# Changing a minibinder against NADH-quinone oxidoreductase subunit C

The target was NADH-quinone oxidoreductase subunit C from Candidatus Bathyarchaeota archaeon.

Target sequence: MIEVLNSLRDLLGSDLFDFYRDRYGRYYLLTKAERILDVVGLIVKFDGRFIALSANDLGSLGFELIYHFDFSGFGEPHVVSIKVRVSRENPVIKSIVNIVEAANWAEREIMELMGVKFEGHPDPRRLFLPYAWPKEEVA

Starting binder sequence: SKELERLKKKVEKKLERFANELNKKYGSDFKLEVEFYEDGRVAFFFYLKGELQYLKTGIEDPEDKEKIEEFLDEFFDRVEELIR

Modelled complex:
């Protein structure tokens, strides 16, 4: 993990705002939303595999997106979670699907549930609601 | 500036002393680093055996010695919590 983590630090520089390893040995970092393609590109170079994308509603602070990657090529599974934040007023981030095809459904789910827009997503159609679904039945 | 470089060297020396104390106490290979960014922020780094374990950025005025010392003390407390 040393090479992966040092490369992420060198890539991000001052855009690496926070980093910690939890008690379960999982790694978390916080960076700018604008750096997400740079980070994911580096992770893929190190044979990181996309696990999941989650999102938290932070109220007035906006939304926090967490991209989870696995690095099993270093002997044991190592999870690295990339945190980025988007504002509530302009909740937009670049899609990672052109780098990581497996993120397609996760981004669509977040778009539908949270209203976050993923720029360049190849199919932003609604995941959970059929075409022409009545509003009253969605509530 | 020369004042900022002197402050950086003092902070680096404190980090080295603290790391030496931790390494003696726990028999390990801890390393602590500081970065002063161009945007005025300061970041402290904690490594175990060459692997980054913890990083915290803060302070928007790197020439405020009292604020740097407070942030450094908080960083030391957090590092000790992580080692326990």
């Amino acid at each position: 993990m040393i090479e992966v983590l040092n490369s992420l630090r060198d890539l991000l520089g001052s855009d690496l705002f926070d980093f910690y390893r939890d008690r379960y040995g999982r790694y978390y970092l916080l960076t700018k939303a604008e750096r997400i393609l740079d980070v994911v590109g580096l992770i893929v170079k190190f044979d990181g595999r996309f696990i999941a994308l989650s999102a938290n509603d932070l109220g007035s602070l906006g939304f926090e997106l967490i991209y989870h990657f696995d690095f099993s090529g270093f002997g044991e599974p190592h999870v690295v979670s990339i945190k980025v934040r988007v504002s509530r007023e302009n909740p937009v981030i670049k899609s990672i699907v052109n780098i990581v095809e497996a993120a397609n459904w996760a981004e669509r789910e977040i778009m539908e549930l949270m209203g976050v827009k993923f720029e360049g997503h190849p199919d932003p159609r609604r995941l959970f609601l059929p075409y022409a679904w009545p509003k009253e039945e969605v509530a | 500036s020369k004042e900022l470089e002197r402050l950086k060297k003092k902070v680096e020396k404190k980090l080295e002393r603290f790391a030496n104390e931790l390494n003696k106490k726990y028999g390990s290979d801890f390393k602590l680093e500081v970065e002063f960014y161009e945007d005025g922020r300061v970041a402290f780094f904690f490594y175990l055996k060459g692997e980054l374990q913890y990083l915290k950025t803060g302070i928007e005025d790197p020439e405020d010695k009292e604020k740097i010392e407070e942030f450094l003390d908080e960083f030391f407390d957090r590092v000790e919590e992580l080692i326990r």

None of these binders was made or tested, and all structures and binding effects are predictions.

## The binder's second and third strands

Trial 1 made Y47S and Q53L in the starting design, the initial template. The binder's Tyr47 had hydrogen-bonded to target Arg9, and its Gln53 had shared a backbone hydrogen bond with target Arg21. Predicted affinity decreased, and both changes were discarded. The variant could not be placed reliably on the target, leaving no contacts to explain the loss.

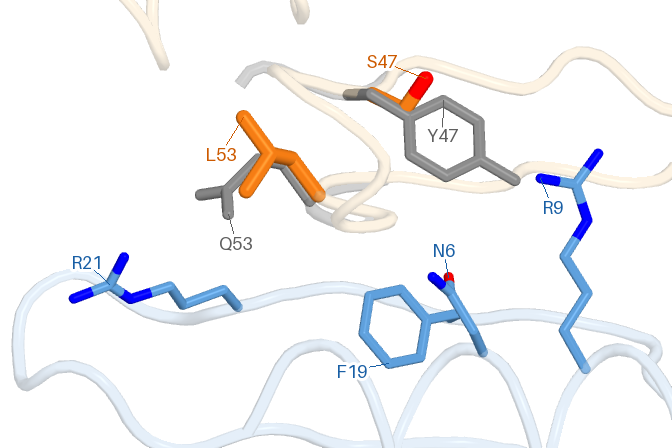
Y47S and Q53L near target Arg9 and Arg21, with old side chains in gray, new ones in orange and target residues in blue. Only one of the repeated predictions is pictured each time, with dashes for its possible hydrogen bonds; only those that persist from model to model count as bonds in the text.

Trial 2 made R41K on the second strand, where arginine had rested against target Ser14 and Phe17 and hydrogen-bonded to the Ser14 backbone. The modelled interaction got stronger, and this became the template. Lys41 kept only the Ser14 packing, while binder Asp39 gained a hydrogen bond to that serine. Binder Gln53 and Thr57 lost their bonds to the target backbone, so the contacts did not readily explain the improvement.

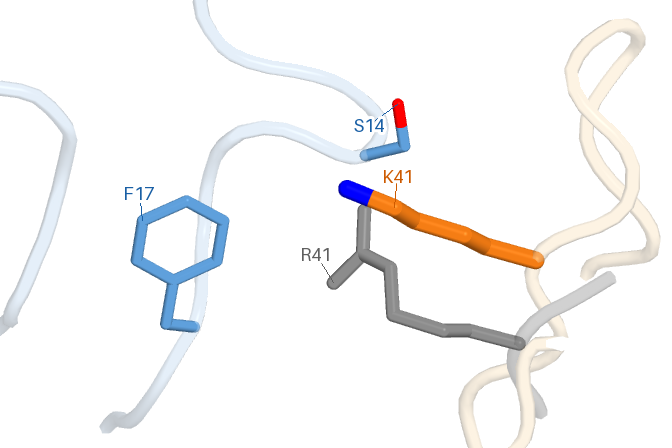
R41K beside target Ser14 and Phe17.

Trial 3 combined Y47D and L55T. Tyr47 had bonded to target Arg9, while Leu55, on the third strand, had touched target Leu16, Asp18 and Phe19 and paired with the Phe19 backbone. Predicted affinity stayed about level, and the template was retained. Asp47 hardly reached Arg9, and Thr55 kept the leucine's contacts except for Asp18. Binder Lys56 gained a salt bridge to Asp18, while binder Gln53 and Thr57 bonded to the target backbone. These gains may have offset the lost tyrosine bond.

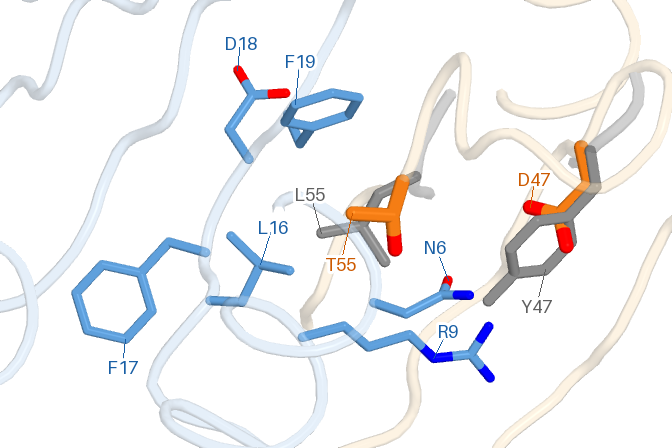
Y47D and L55T with target Arg9, Leu16, Asp18 and Phe19.

## Along the target strand around Phe19

Trial 4 introduced L48E and Y54N. Binder Leu48 had made no lasting target contact, and Tyr54 had only grazed target Phe19. The pair was predicted to boost binding and was carried forward. Glu48 stayed out of contact, but Asn54 hydrogen-bonded to the Phe19 backbone. A short amide plausibly suited this exposed backbone better than a bulky ring, although neither change was tried alone.

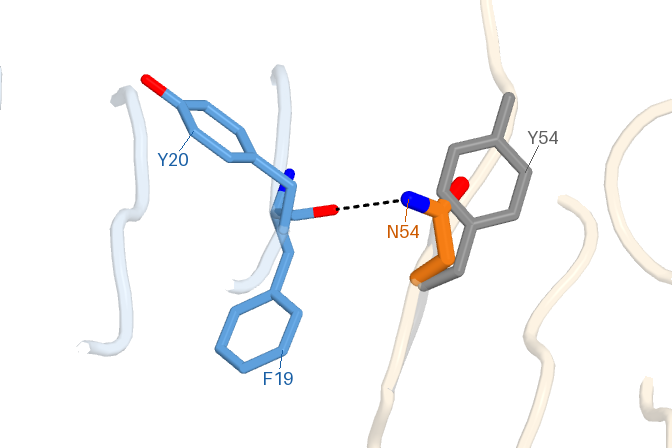
Y54N beside target Phe19 and Tyr20.

Trial 5 made Q53L alone. In this template the glutamine had lightly touched target Phe19, Tyr20 and Arg21. The modelled interaction got much weaker, and the change was dropped. Leu53 brushed the same residues, while binder Glu51 lost its packing against target Leu5. A hydrophobic side chain may have been ill suited to a site offering so little packing, but the small contact differences did not explain so large a loss.

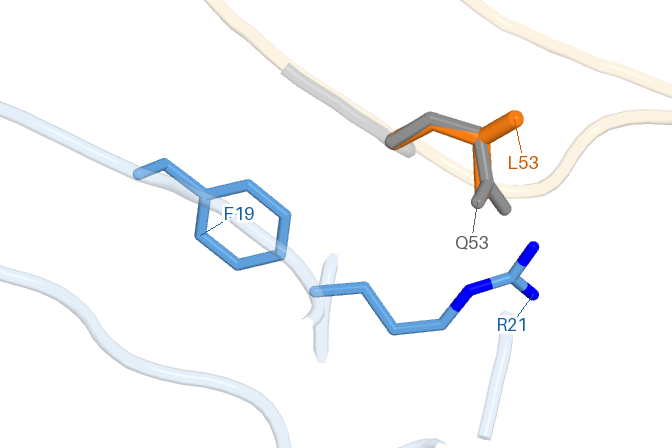
Q53L near target Phe19 and Arg21.

Trial 6 paired L55V with F76K. Leu55 had lain against target Leu16, Asp18 and Phe19, whereas Phe76, in the binder's second helix, had lacked a steady target partner. Predicted affinity increased, and both changes entered the template. Val55 kept the Leu16 and Phe19 packing and the backbone bond, and Lys76 remained out of contact. Binder Lys56 now packed against Asp18 and formed a salt bridge with it, binder Thr57 bonded to the Leu16 backbone, and binder Glu35 lost its salt bridge to target Arg9.

The Lys56 salt bridge and Thr57 bond had also appeared with threonine at position 55. A smaller, beta-branched residue, a type that favors strands, may therefore have helped its neighbors settle against the target. A contribution from F76K could not be excluded.

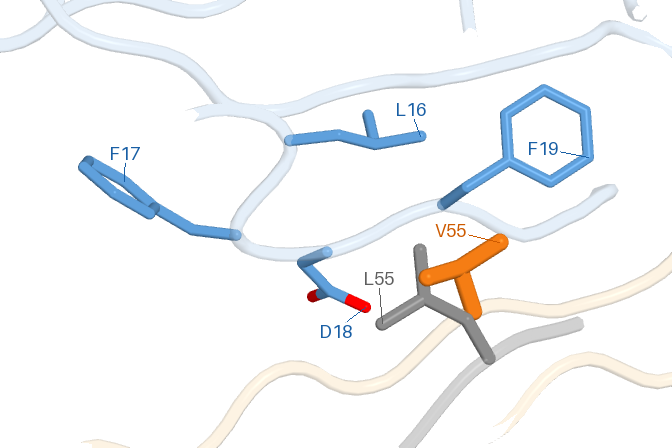
L55V with target Leu16, Phe17, Asp18 and Phe19.

## The target loop at Gly13 and Ser14

Trial 7 made Y37W on the binder's first strand, where tyrosine had packed against target Gly13 and Ser14. The change was predicted to be very damaging and was not kept. No dependable binding arrangement emerged. Tryptophan's larger double ring may not have fitted against this loop, where small residues leave the backbone exposed.

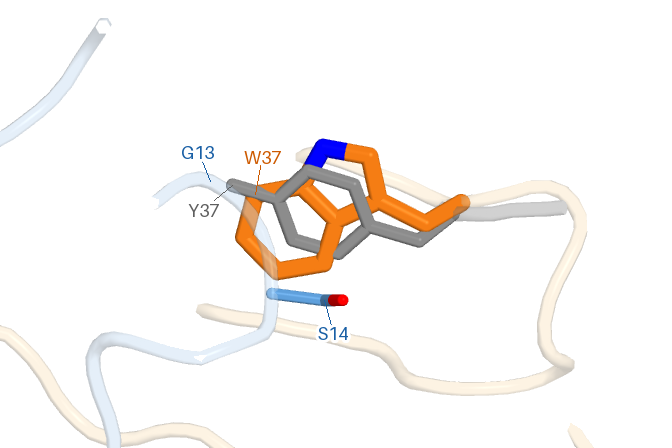
Y37W beside target Gly13 and Ser14.

Trial 8 joined Y37W to Q53L, replacing the tyrosine on that target loop and the glutamine that had skimmed target Phe19, Tyr20 and Arg21. The variant was far inferior by the score, so the template stood. Its position on the target was uncertain. Each change had been unfavorable alone, and combining them brought no rescue.

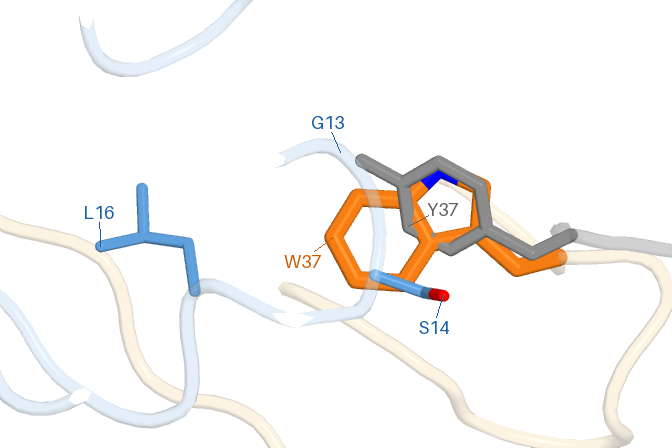
Y37W with target Gly13, Ser14 and Leu16.

Trial 9 made F30Y and D39N. Binder Phe30 had made no consistent target contact, while Asp39, in a binder loop, had hydrogen-bonded to target Ser14. The pair was predicted to be tolerated, with no clear gain, and was not adopted. Tyr30 found no partner, and Asn39 preserved the bond. Since aspartate and asparagine can both accept a hydrogen bond, the negative charge seemed dispensable.

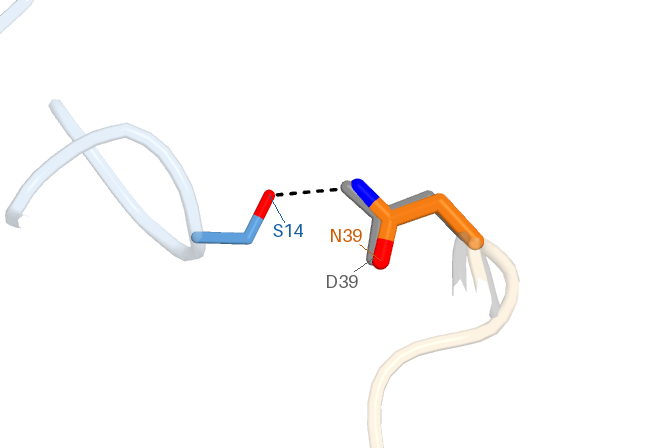
D39N next to target Ser14.

Trial 10 combined Y37W with R84Q. Tyr37 had covered target Gly13 and Ser14, and the binder's terminal Arg84 had held no steady contact. Predicted affinity decreased sharply, and the changes were set aside. The complex could not be modelled with confidence, as with Y37W alone, making tryptophan the likelier cause.

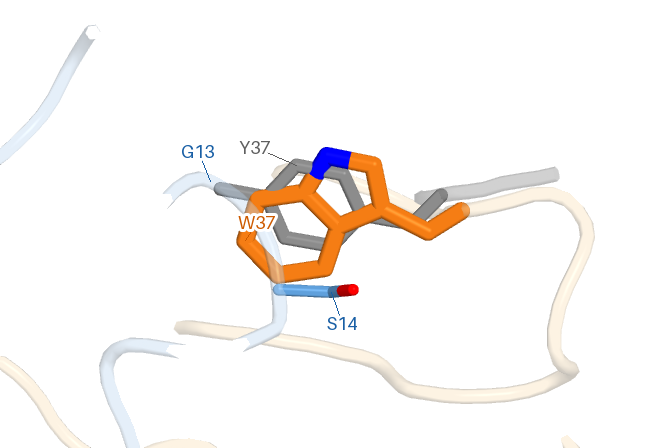
Y37W at the target's Gly13 and Ser14.

Trial 11 made L32V and Y37W, both on the first strand. Leu32 had not engaged the target, whereas Tyr37 had rested on the Gly13 and Ser14 loop. The pair was predicted to diminish binding greatly and was rejected. Again no reliable placement was found, suggesting that trimming another residue on the strand could not compensate for tryptophan.

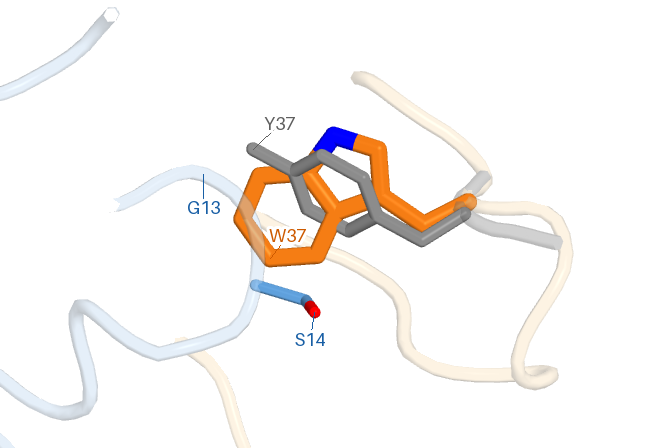
Y37W shown with target Gly13 and Ser14.

## The target helix and its surroundings

Trial 12 made Y47A, removing the ring and hydroxyl that had reached Arg9 in the target helix. The modelled interaction got weaker, so tyrosine stayed. Ala47 made no lasting target contact. This single change supported the inference that the bond to Arg9 was useful, and that other gains had masked its loss in trial 3.

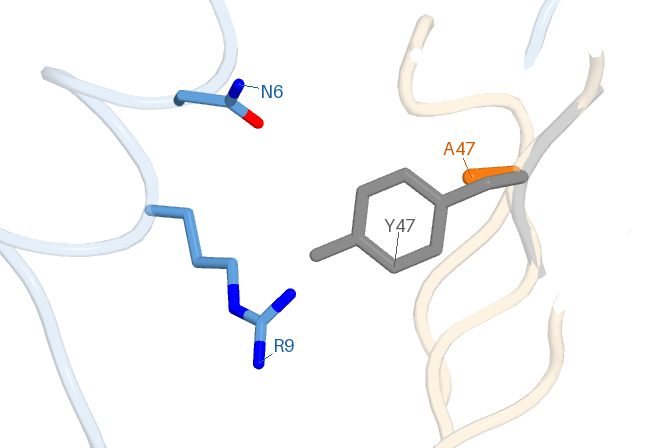
Y47A near target Asn6 and Arg9.

Trial 13 introduced Y37L and E51L. Tyr37 had touched target Gly13 and Ser14. Binder Glu51 had packed against target Ile2, Leu5 and Tyr27, with a salt bridge to Arg21 and a hydrogen bond to Tyr27. Predicted affinity decreased steeply, and the template was kept. The new contacts could not be assigned reliably. Leucine offers neither a flat ring nor a carboxylate, so either change could have been responsible.

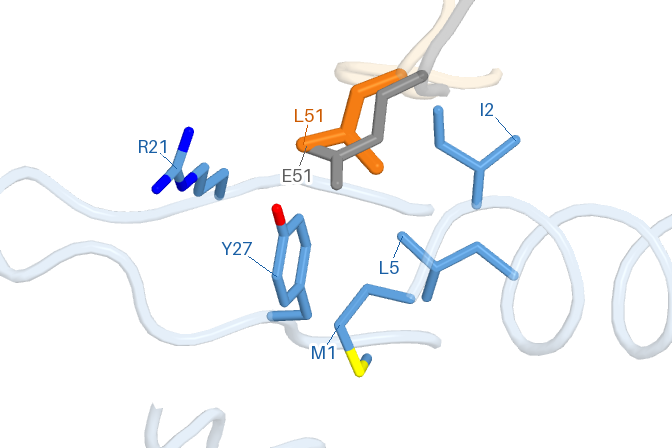
E51L among target Ile2, Leu5, Arg21 and Tyr27.

Trial 14 made Y37S and L52I, replacing the tyrosine at target Gly13 and Ser14 and a leucine that had leaned on target Phe19. By the score this variant was greatly inferior, and it was discarded. Its binding geometry was uncertain. Serine probably left the loop poorly covered, but its effect could not be separated from that of isoleucine.

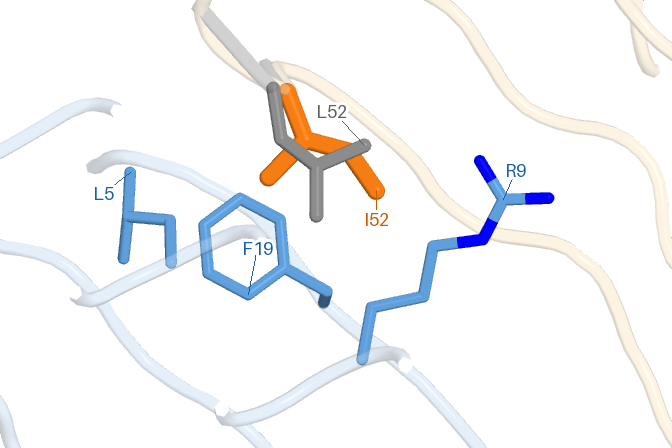
L52I near target Leu5, Arg9 and Phe19, with the variant overlaid on the template's pose.

## The binder's first helix and third strand

Trial 15 made K2L in the binder's first helix, where lysine had made no steady target contact. The modelled interaction was essentially unchanged, and the template remained. Leu2 also stayed clear of the target, which probably explained why losing the charge mattered little.

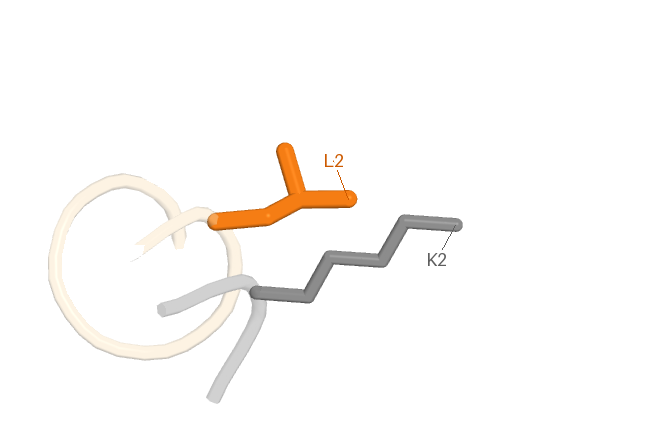
K2L, with no target residue close enough to be drawn.

Trial 16 made Q53N, shortening the glutamine that had brushed target Phe19, Tyr20 and Arg21. The change was predicted to be tolerated, without advantage, and was not carried forward. Asn53 made the same glancing contacts. Set beside Q53L, this suggested that polarity mattered more here than length.

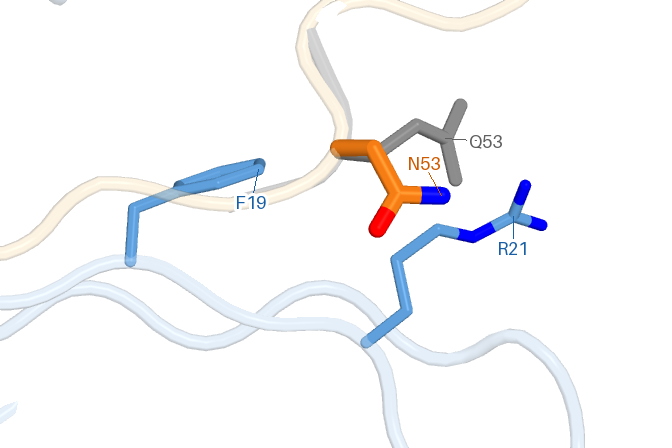
Q53N beside target Phe19 and Arg21.

## The interface as a whole

The best design was the template from trial 6, carrying R41K, L48E, Y54N, L55V and F76K. It was far superior to the start by the score, and its interface was predicted with confidence.

Final binder sequence: SKELERLKKKVEKKLERFANELNKKYGSDFKLEVEFYEDGKVAFFFYEKGELQNVKTGIEDPEDKEKIEEFLDEFKDRVEELIR

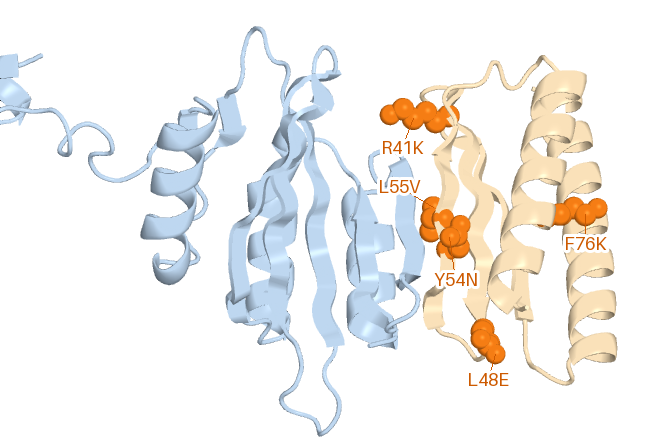
The final complex, with the target in pale blue, the binder in pale orange and side chains that differ from the start as orange spheres.

The predictions favored a binder strand paired with the target backbone at Phe17 and Phe19. Along it, Glu51 supplied a carboxylate for target Arg21 and Tyr27, Leu52 covered target Phe19, and Asn54 offered that residue's backbone a short amide. Compact Val55 met target Leu16 and Phe19, positively charged Lys56 met target Asp18, and Thr57 bonded to the target backbone at Leu16 and Phe17.

At the target's Gly13 and Ser14 loop, the predictions favored tyrosine at binder position 37, a hydrogen-bonding aspartate or asparagine at 39, and lysine over arginine at 41. Target Arg9 was held by the binder's acidic Glu33, aromatic Phe45 and hydrogen-bonding Tyr47.

The clearest changes to avoid, according to the predictions, were tryptophan at binder position 37, leucine in place of an amide at 53, and alanine at 47. Leucine or serine at 37, leucine at 51 and isoleucine at 52 also warranted caution, although their predicted losses were seen only in pairs.